Mutating a minibinder against a NadR/Ttd14 AAA domain-containing protein

The target is a bacterial NadR/Ttd14 AAA domain-containing protein.

Target sequence: MRNRIASRHVVISGCSGGGKSTLLVELRRRGFETVEEPGRRIVEEELRGDGRALPWIDLEVFARRAIKVAAADRARMRRTEGWVFFDRGLLDAAVALEHASGVPVSETLSGHDRFHRQVFLTPLWPEIYHRDSERQQDLREGAAEYHRLVLAFDRLGYEPVILPKLNTTARADFVLNTLA

Starting binder: SNKPKLVFTKEQLEKAAEWFLMIPDKDKAEGLIEVMVENTSDESLDLFIEALKGDLPDKEYANKIIEWVKFFRAQ

Structure prediction before any mutation:
Amino acid sequence: MRNRIASRHVVISGCSGGGKSTLLVELRRRGFETVEEPGRRIVEEELRGDGRALPWIDLEVFARRAIKVAAADRARMRRTEGWVFFDRGLLDAAVALEHASGVPVSETLSGHDRFHRQVFLTPLWPEIYHRDSERQQDLREGAAEYHRLVLAFDRLGYEPVILPKLNTTARADFVLNTLA
Amino acid sequence: SNKPKLVFTKEQLEKAAEWFLMIPDKDKAEGLIEVMVENTSDESLDLFIEALKGDLPDKEYANKIIEWVKFFRAQ
């Protein structure tokens, strides 16, 4: 008998500086499991070592480690019965590996269970960028990153859901209402 | 152990500055800056500070990281 279970593992991704950290803290305060993105742990380990896999040294090797850590993090949440929220994770790491090396995301994700169909994205928040000529360049780069994520998730068959520009409490309400 | 301090180029430290700004949990970012300071050469830390003063999104966070670098170097 085939066992098909819709994943309760939810990815929260999006632009840097878009308020993802405060949202994850609020979801944890409400009693949901949250999982830290893998990059910090890898960088700490590499700084204490020879640094060869630092993301500013070798992004491909960094991304491959991030995939491994993200998969392990997910495996530890397999028995959690409620929603589990991932601060980026396996999908994001696979997109980063494709960008760094050309390895297709579909190849990287082969053999991994799917996440929940809806993926929440922190929006591009122009207000956090400086208001000068440098800001225009930063907005273009942030917009390009955002669009790459949206396109990648859509190609993988996920529904990108843009988080509203609301306070943290209202954003958490939005996420939980959408998943209901 | 007597591990040599890590040395990075200006361009690598510009990428490092961008990477640190993406860390959402500031307490964890501060701890990671302590590790960076402990394991990175003084010359590279000077370049890192200059990268953080550069053209980055979220200049408030970049300035906070500079404060952490200076604090941990003074320890």

All structures and binding changes described here are computational predictions, not experimental observations.

The first design combines Q12Y and E38D. Binder Gln12, in helix 1, rests against target Ile57, while Glu38, in helix 2, only grazes target Arg48. Evaluating the pair suggests poorer predicted binding, so the starting binder remains the current lead. Tyr12 lies against target Leu54 and Trp56, Asp38 makes no lasting contact, and the binder shifts. The larger ring may force that shift, but the two effects are not separated.

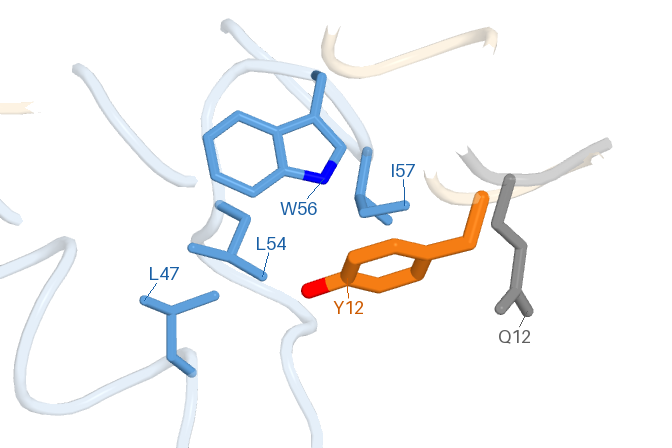
Q12Y with the old binder overlaid on the new pose, showing the old side chain in gray, the new in orange, and target Leu47, Leu54, Trp56 and Ile57 in blue. Only one of the repeated predictions is pictured each time, with dashes for its possible hydrogen bonds; the text counts only contacts that most of the models share.

L56R changes a binder loop leucine that has no consistent target contact. The design is predicted to match the current lead. Arg56 just brushes target Glu134, probably too loosely for the opposite charges to help.

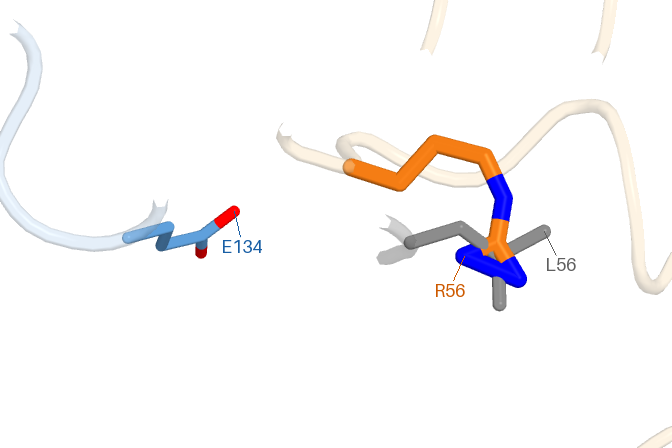
L56R near target Glu134, with the old binder overlaid on the new pose.

Next come W19S and L56N. Binder Trp19, in helix 1, lies against target Gly39, Arg40, Val43, Pro55, Trp56 and Phe62, while binder Leu56 has no regular partner. There is reason to expect much weaker binding from this pair. The model cannot place the variant reliably, so its contacts are unknown. Serine is far too small to fill the tryptophan's largely hydrophobic site, which is the likely cause, although L56N may contribute.

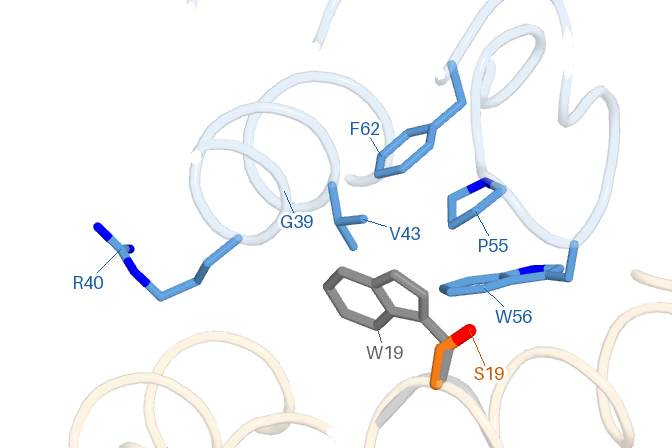
W19S overlaid on the earlier pose, among target Gly39, Arg40, Val43, Pro55, Trp56 and Phe62.

E18Y replaces a glutamate in binder helix 1 that makes no lasting target contact. Introducing it increases predicted affinity, and this design becomes the current lead. Tyr18 settles against target Gly142, and binder Pro24 picks up target Lys20. Glycine leaves room for a ring, and removing a negative charge near target Asp138 and Glu141 plausibly helps too.

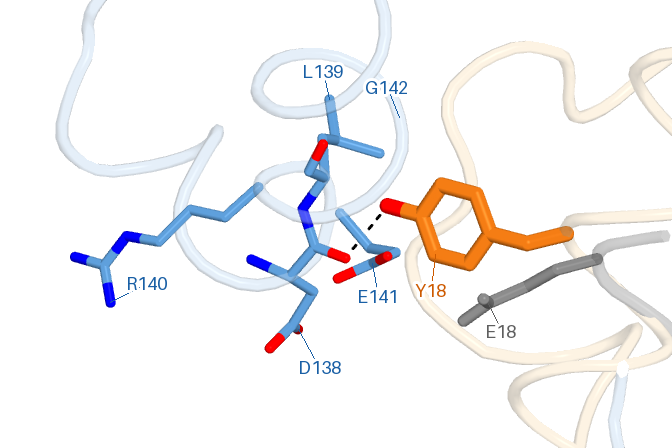
E18Y beside the target stretch from Asp138 to Gly142.

M22T and V35Y are tried together. Binder Met22, in helix 1, touches target Trp125, and Val35, in helix 2, sits against target Glu44, Leu47 and Arg48. According to the structural model, the pair greatly decreases binding. Thr22 loses the tryptophan, Tyr35 only skims the target, and the binder moves, separating its Tyr18 from target Gly142. Lost methionine packing, added bulk at position 35, or both could be responsible.

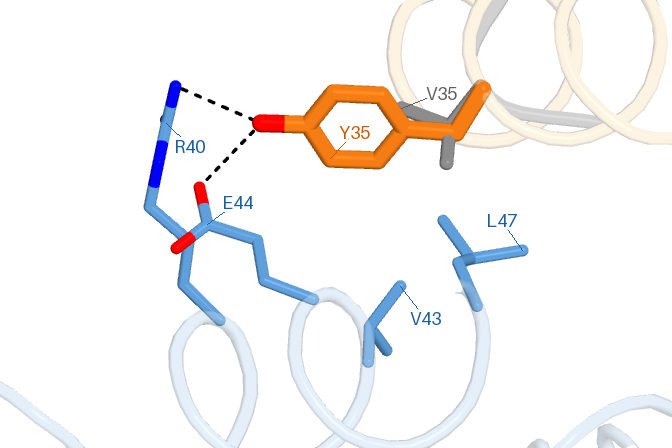
V35Y near target Arg40, Val43, Glu44 and Leu47, with the old binder overlaid on the new pose.

The next design carries K15M in helix 1 and M36K in helix 2. Both original residues lean on target Trp56, and binder Met36 also meets target Leu47. The upshot is far worse predicted binding, with no dependable placement on the target. A lysine charge pressed against those nonpolar side chains is a plausible cause, though neither mutation is tested alone.

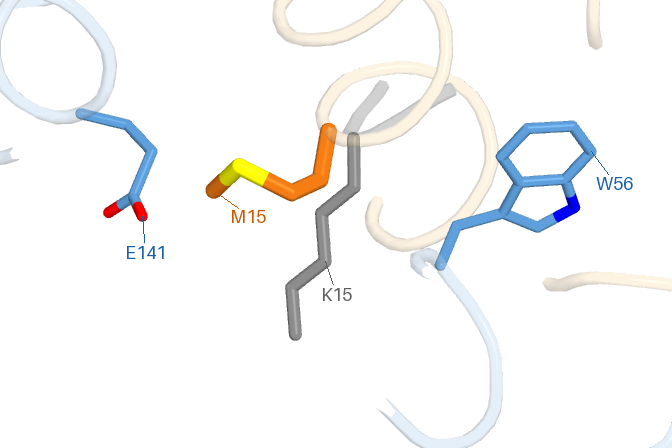
K15M overlaid on the earlier pose, with target Trp56 and Glu141.

F20R replaces a phenylalanine in binder helix 1 that also touches target Trp56. Assessing it suggests essentially unchanged binding in the model, and the E18Y design stays the current lead. Arg20 finds no stable partner, and binder Met36 loses its contact with target Trp56. Apparently these two contacts are dispensable while other residues still surround that ring.

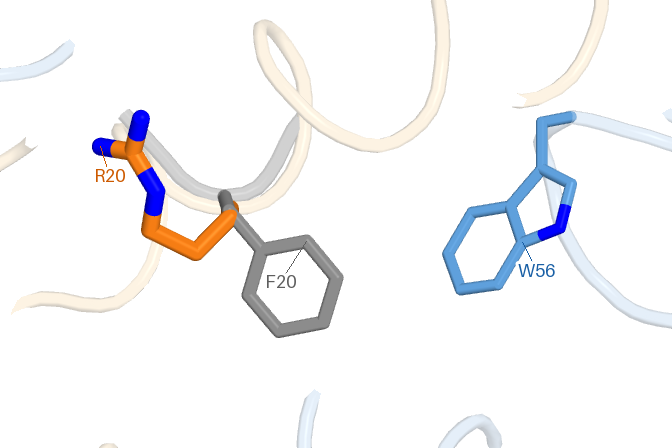
F20R beside target Trp56.

E38P alters the binder glutamate that lightly touches target Arg48. This design is predicted to underperform the current lead. Pro38 has no persistent contact, and the binder loses the hydrogen bond from Lys3 to the target Leu47 backbone, along with some packing by its Tyr18 and Leu32. Proline cannot donate a backbone hydrogen bond and may distort the end of helix 2.

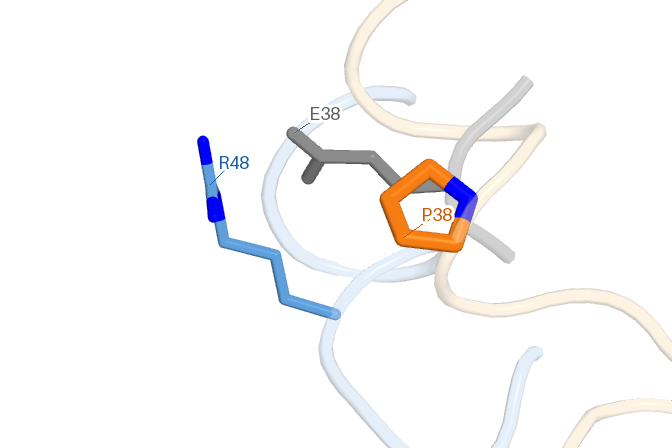
E38P beside target Arg48.

P24L and L56Y change two binder loops. Pro24 rests on target Lys20 and Ser21, while Leu56 has no settled contact. There is reason to expect stronger binding, and both mutations join E18Y in the current lead. Leu24 packs against target Arg40 and hydrogen bonds through its backbone to target Ser16. Binder Tyr56 both packs against and hydrogen bonds to target Asp138.

New hydrogen bonds also link binder Tyr18 to target Glu145, the binder Met22 backbone to that of target Ser16, and the binder Ile23 backbone to target Arg88. Losses include the bond from binder Leu21 to target Ser16 and the salt bridge from binder Lys28 to target Glu36. Removing proline may free the backbone to fit more closely, but the credit belongs to the pair.

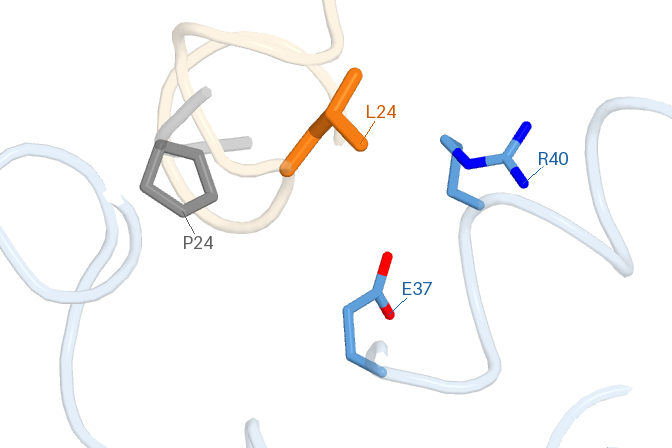
P24L near target Glu37 and Arg40, with the old binder overlaid on the new pose.

L32I changes a residue in binder helix 2 that lies against target Val43 and Glu44. Introducing it leaves predicted affinity about the same, and it is not kept. Ile32 meets target Arg40 and Glu44, so a similarly sized hydrophobic side chain seems to trade one contact for another.

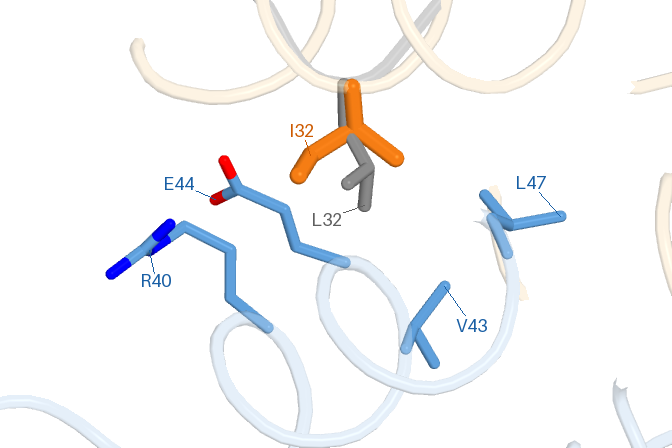
L32I with target Arg40, Val43, Glu44 and Leu47.

L21F and V35S follow. Binder Leu21, in helix 1, grazes target Ser16, and binder Val35 contacts target Glu44, Leu47 and Arg48. According to the model, the pair leaves binding largely unaffected, so the current lead stands. Both new residues touch the target only lightly, and binder Met22 loses target Ser16 and Trp125. The contacts do not explain why these losses cost so little.

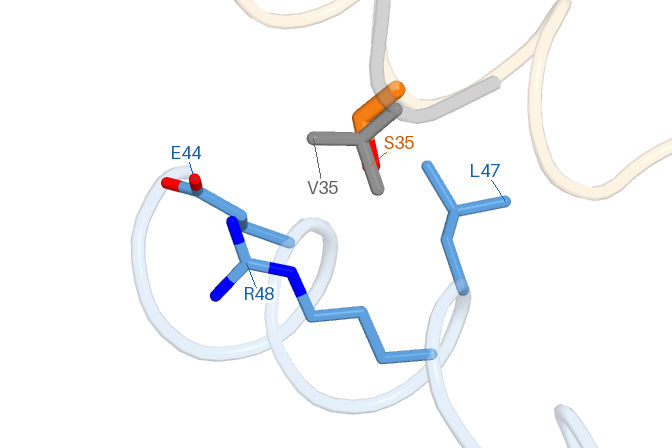
V35S with target Glu44, Leu47 and Arg48.

L6Y sits in the binder's N-terminal loop, where leucine touches target Leu47 and Asp50. In short, this variant is expected to bind about as well as the current lead, and it is not carried forward. Tyr6 hydrogen bonds to the backbone of target Glu46, Gly49, Asp50 and Gly51. Hydrogen bonds lost by binder Lys3 and Tyr56 may offset that gain.

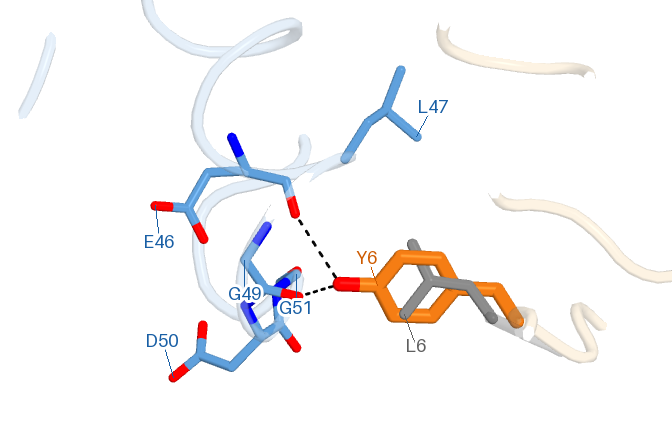
L6Y with target Glu46, Leu47, Gly49, Asp50 and Gly51.

V35Y now appears alone, again replacing the valine against target Glu44, Leu47 and Arg48. Modelling it suggests roughly unchanged binding, and the current lead keeps valine. Tyr35 retains those partners and adds a hydrogen bond to Glu44. This points toward M22T, or the combination, as the source of the earlier large drop, although the surrounding binder has since changed.

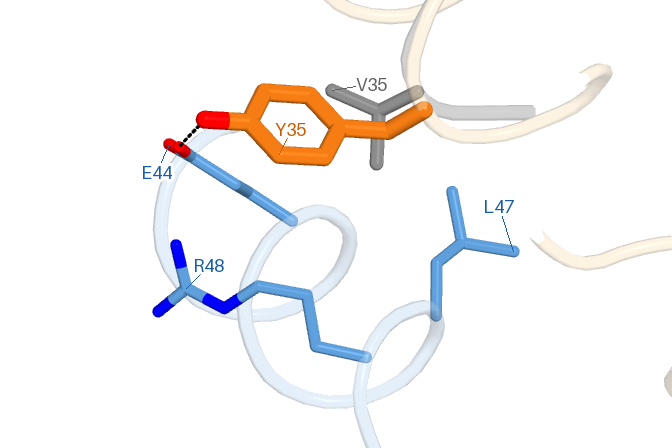
V35Y with target Glu44, Leu47 and Arg48.

K15W replaces the lysine in binder helix 1 that lies along target Trp56. The design is predicted to match the current lead and is set aside. Trp15 keeps that contact and reaches target Asp138 and Glu141. An aromatic ring probably gains little from resting against these acidic side chains.

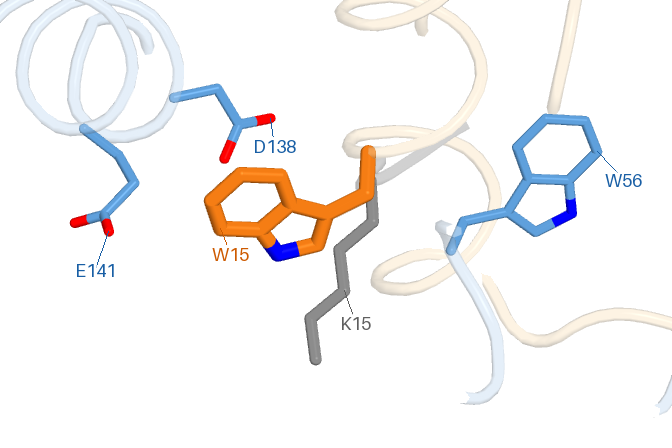
K15W with target Trp56, Asp138 and Glu141.

Y18V is paired with E38D. Binder Tyr18 packs against target Asp138 and Gly142 and hydrogen bonds to Glu145, while binder Glu38 brushes target Arg48. There is reason to expect neither stronger nor weaker binding, so the current lead holds. Val18 touches only target Asp138, and Asp38 has no regular partner. The earlier gain at position 18 may therefore owe more to replacing glutamate with an uncharged packing residue than to tyrosine itself. The tolerance of E38D here also casts suspicion on Q12Y in the first design.

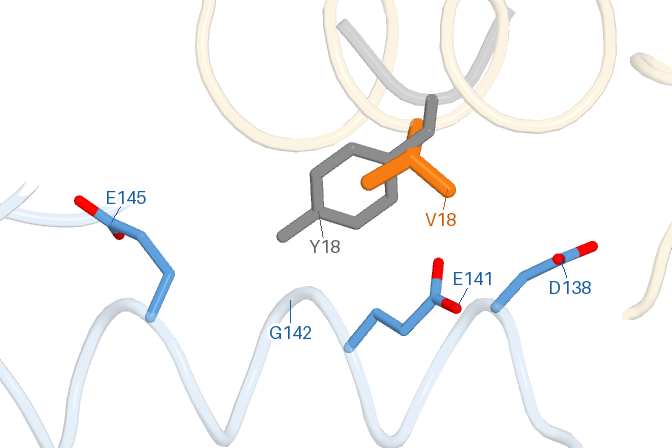
Y18V with target Asp138, Glu141, Gly142 and Glu145.

The best design overall carries E18Y, P24L and L56Y. It is predicted to bind better than the starting binder, and its interface is modelled with confidence.

Final binder: SNKPKLVFTKEQLEKAAYWFLMILDKDKAEGLIEVMVENTSDESLDLFIEALKGDYPDKEYANKIIEWVKFFRAQ

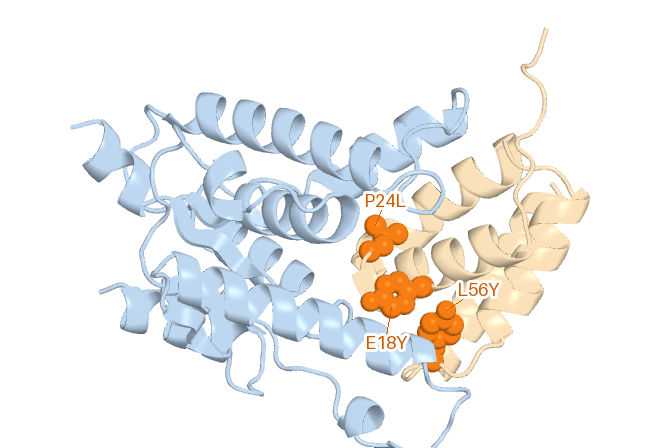
The final complex, with the target in pale blue, the binder in pale orange, and side chains that differ from the start as orange spheres.

The predictions favor a binder that covers the target's hydrophobic patch around Val43, Leu47, Pro55 and Trp56. Binder Trp19 sits at its center, supported by Phe8, Ala16 and Met36. A large aromatic at position 19 and a nonpolar residue at 36 look worth keeping, as does Met22, although the evidence for each comes from paired mutations.

Facing the target's acidic stretch from Asp138 to Glu145, the predictions favor an uncharged residue at binder position 18. They also favor Leu24 together with Tyr56, a combination that brings backbone hydrogen bonds to target Ser16 and Arg88 and a hydrogen bond to target Asp138. Binder positions 6, 15, 20, 21, 32 and 35 each accept a replacement without a predicted gain, even where contacts are added. The predictions argue against glutamate at 18 and proline at 38 and, less directly, against serine at 19, lysine at 36, threonine at 22 and tyrosine at 12.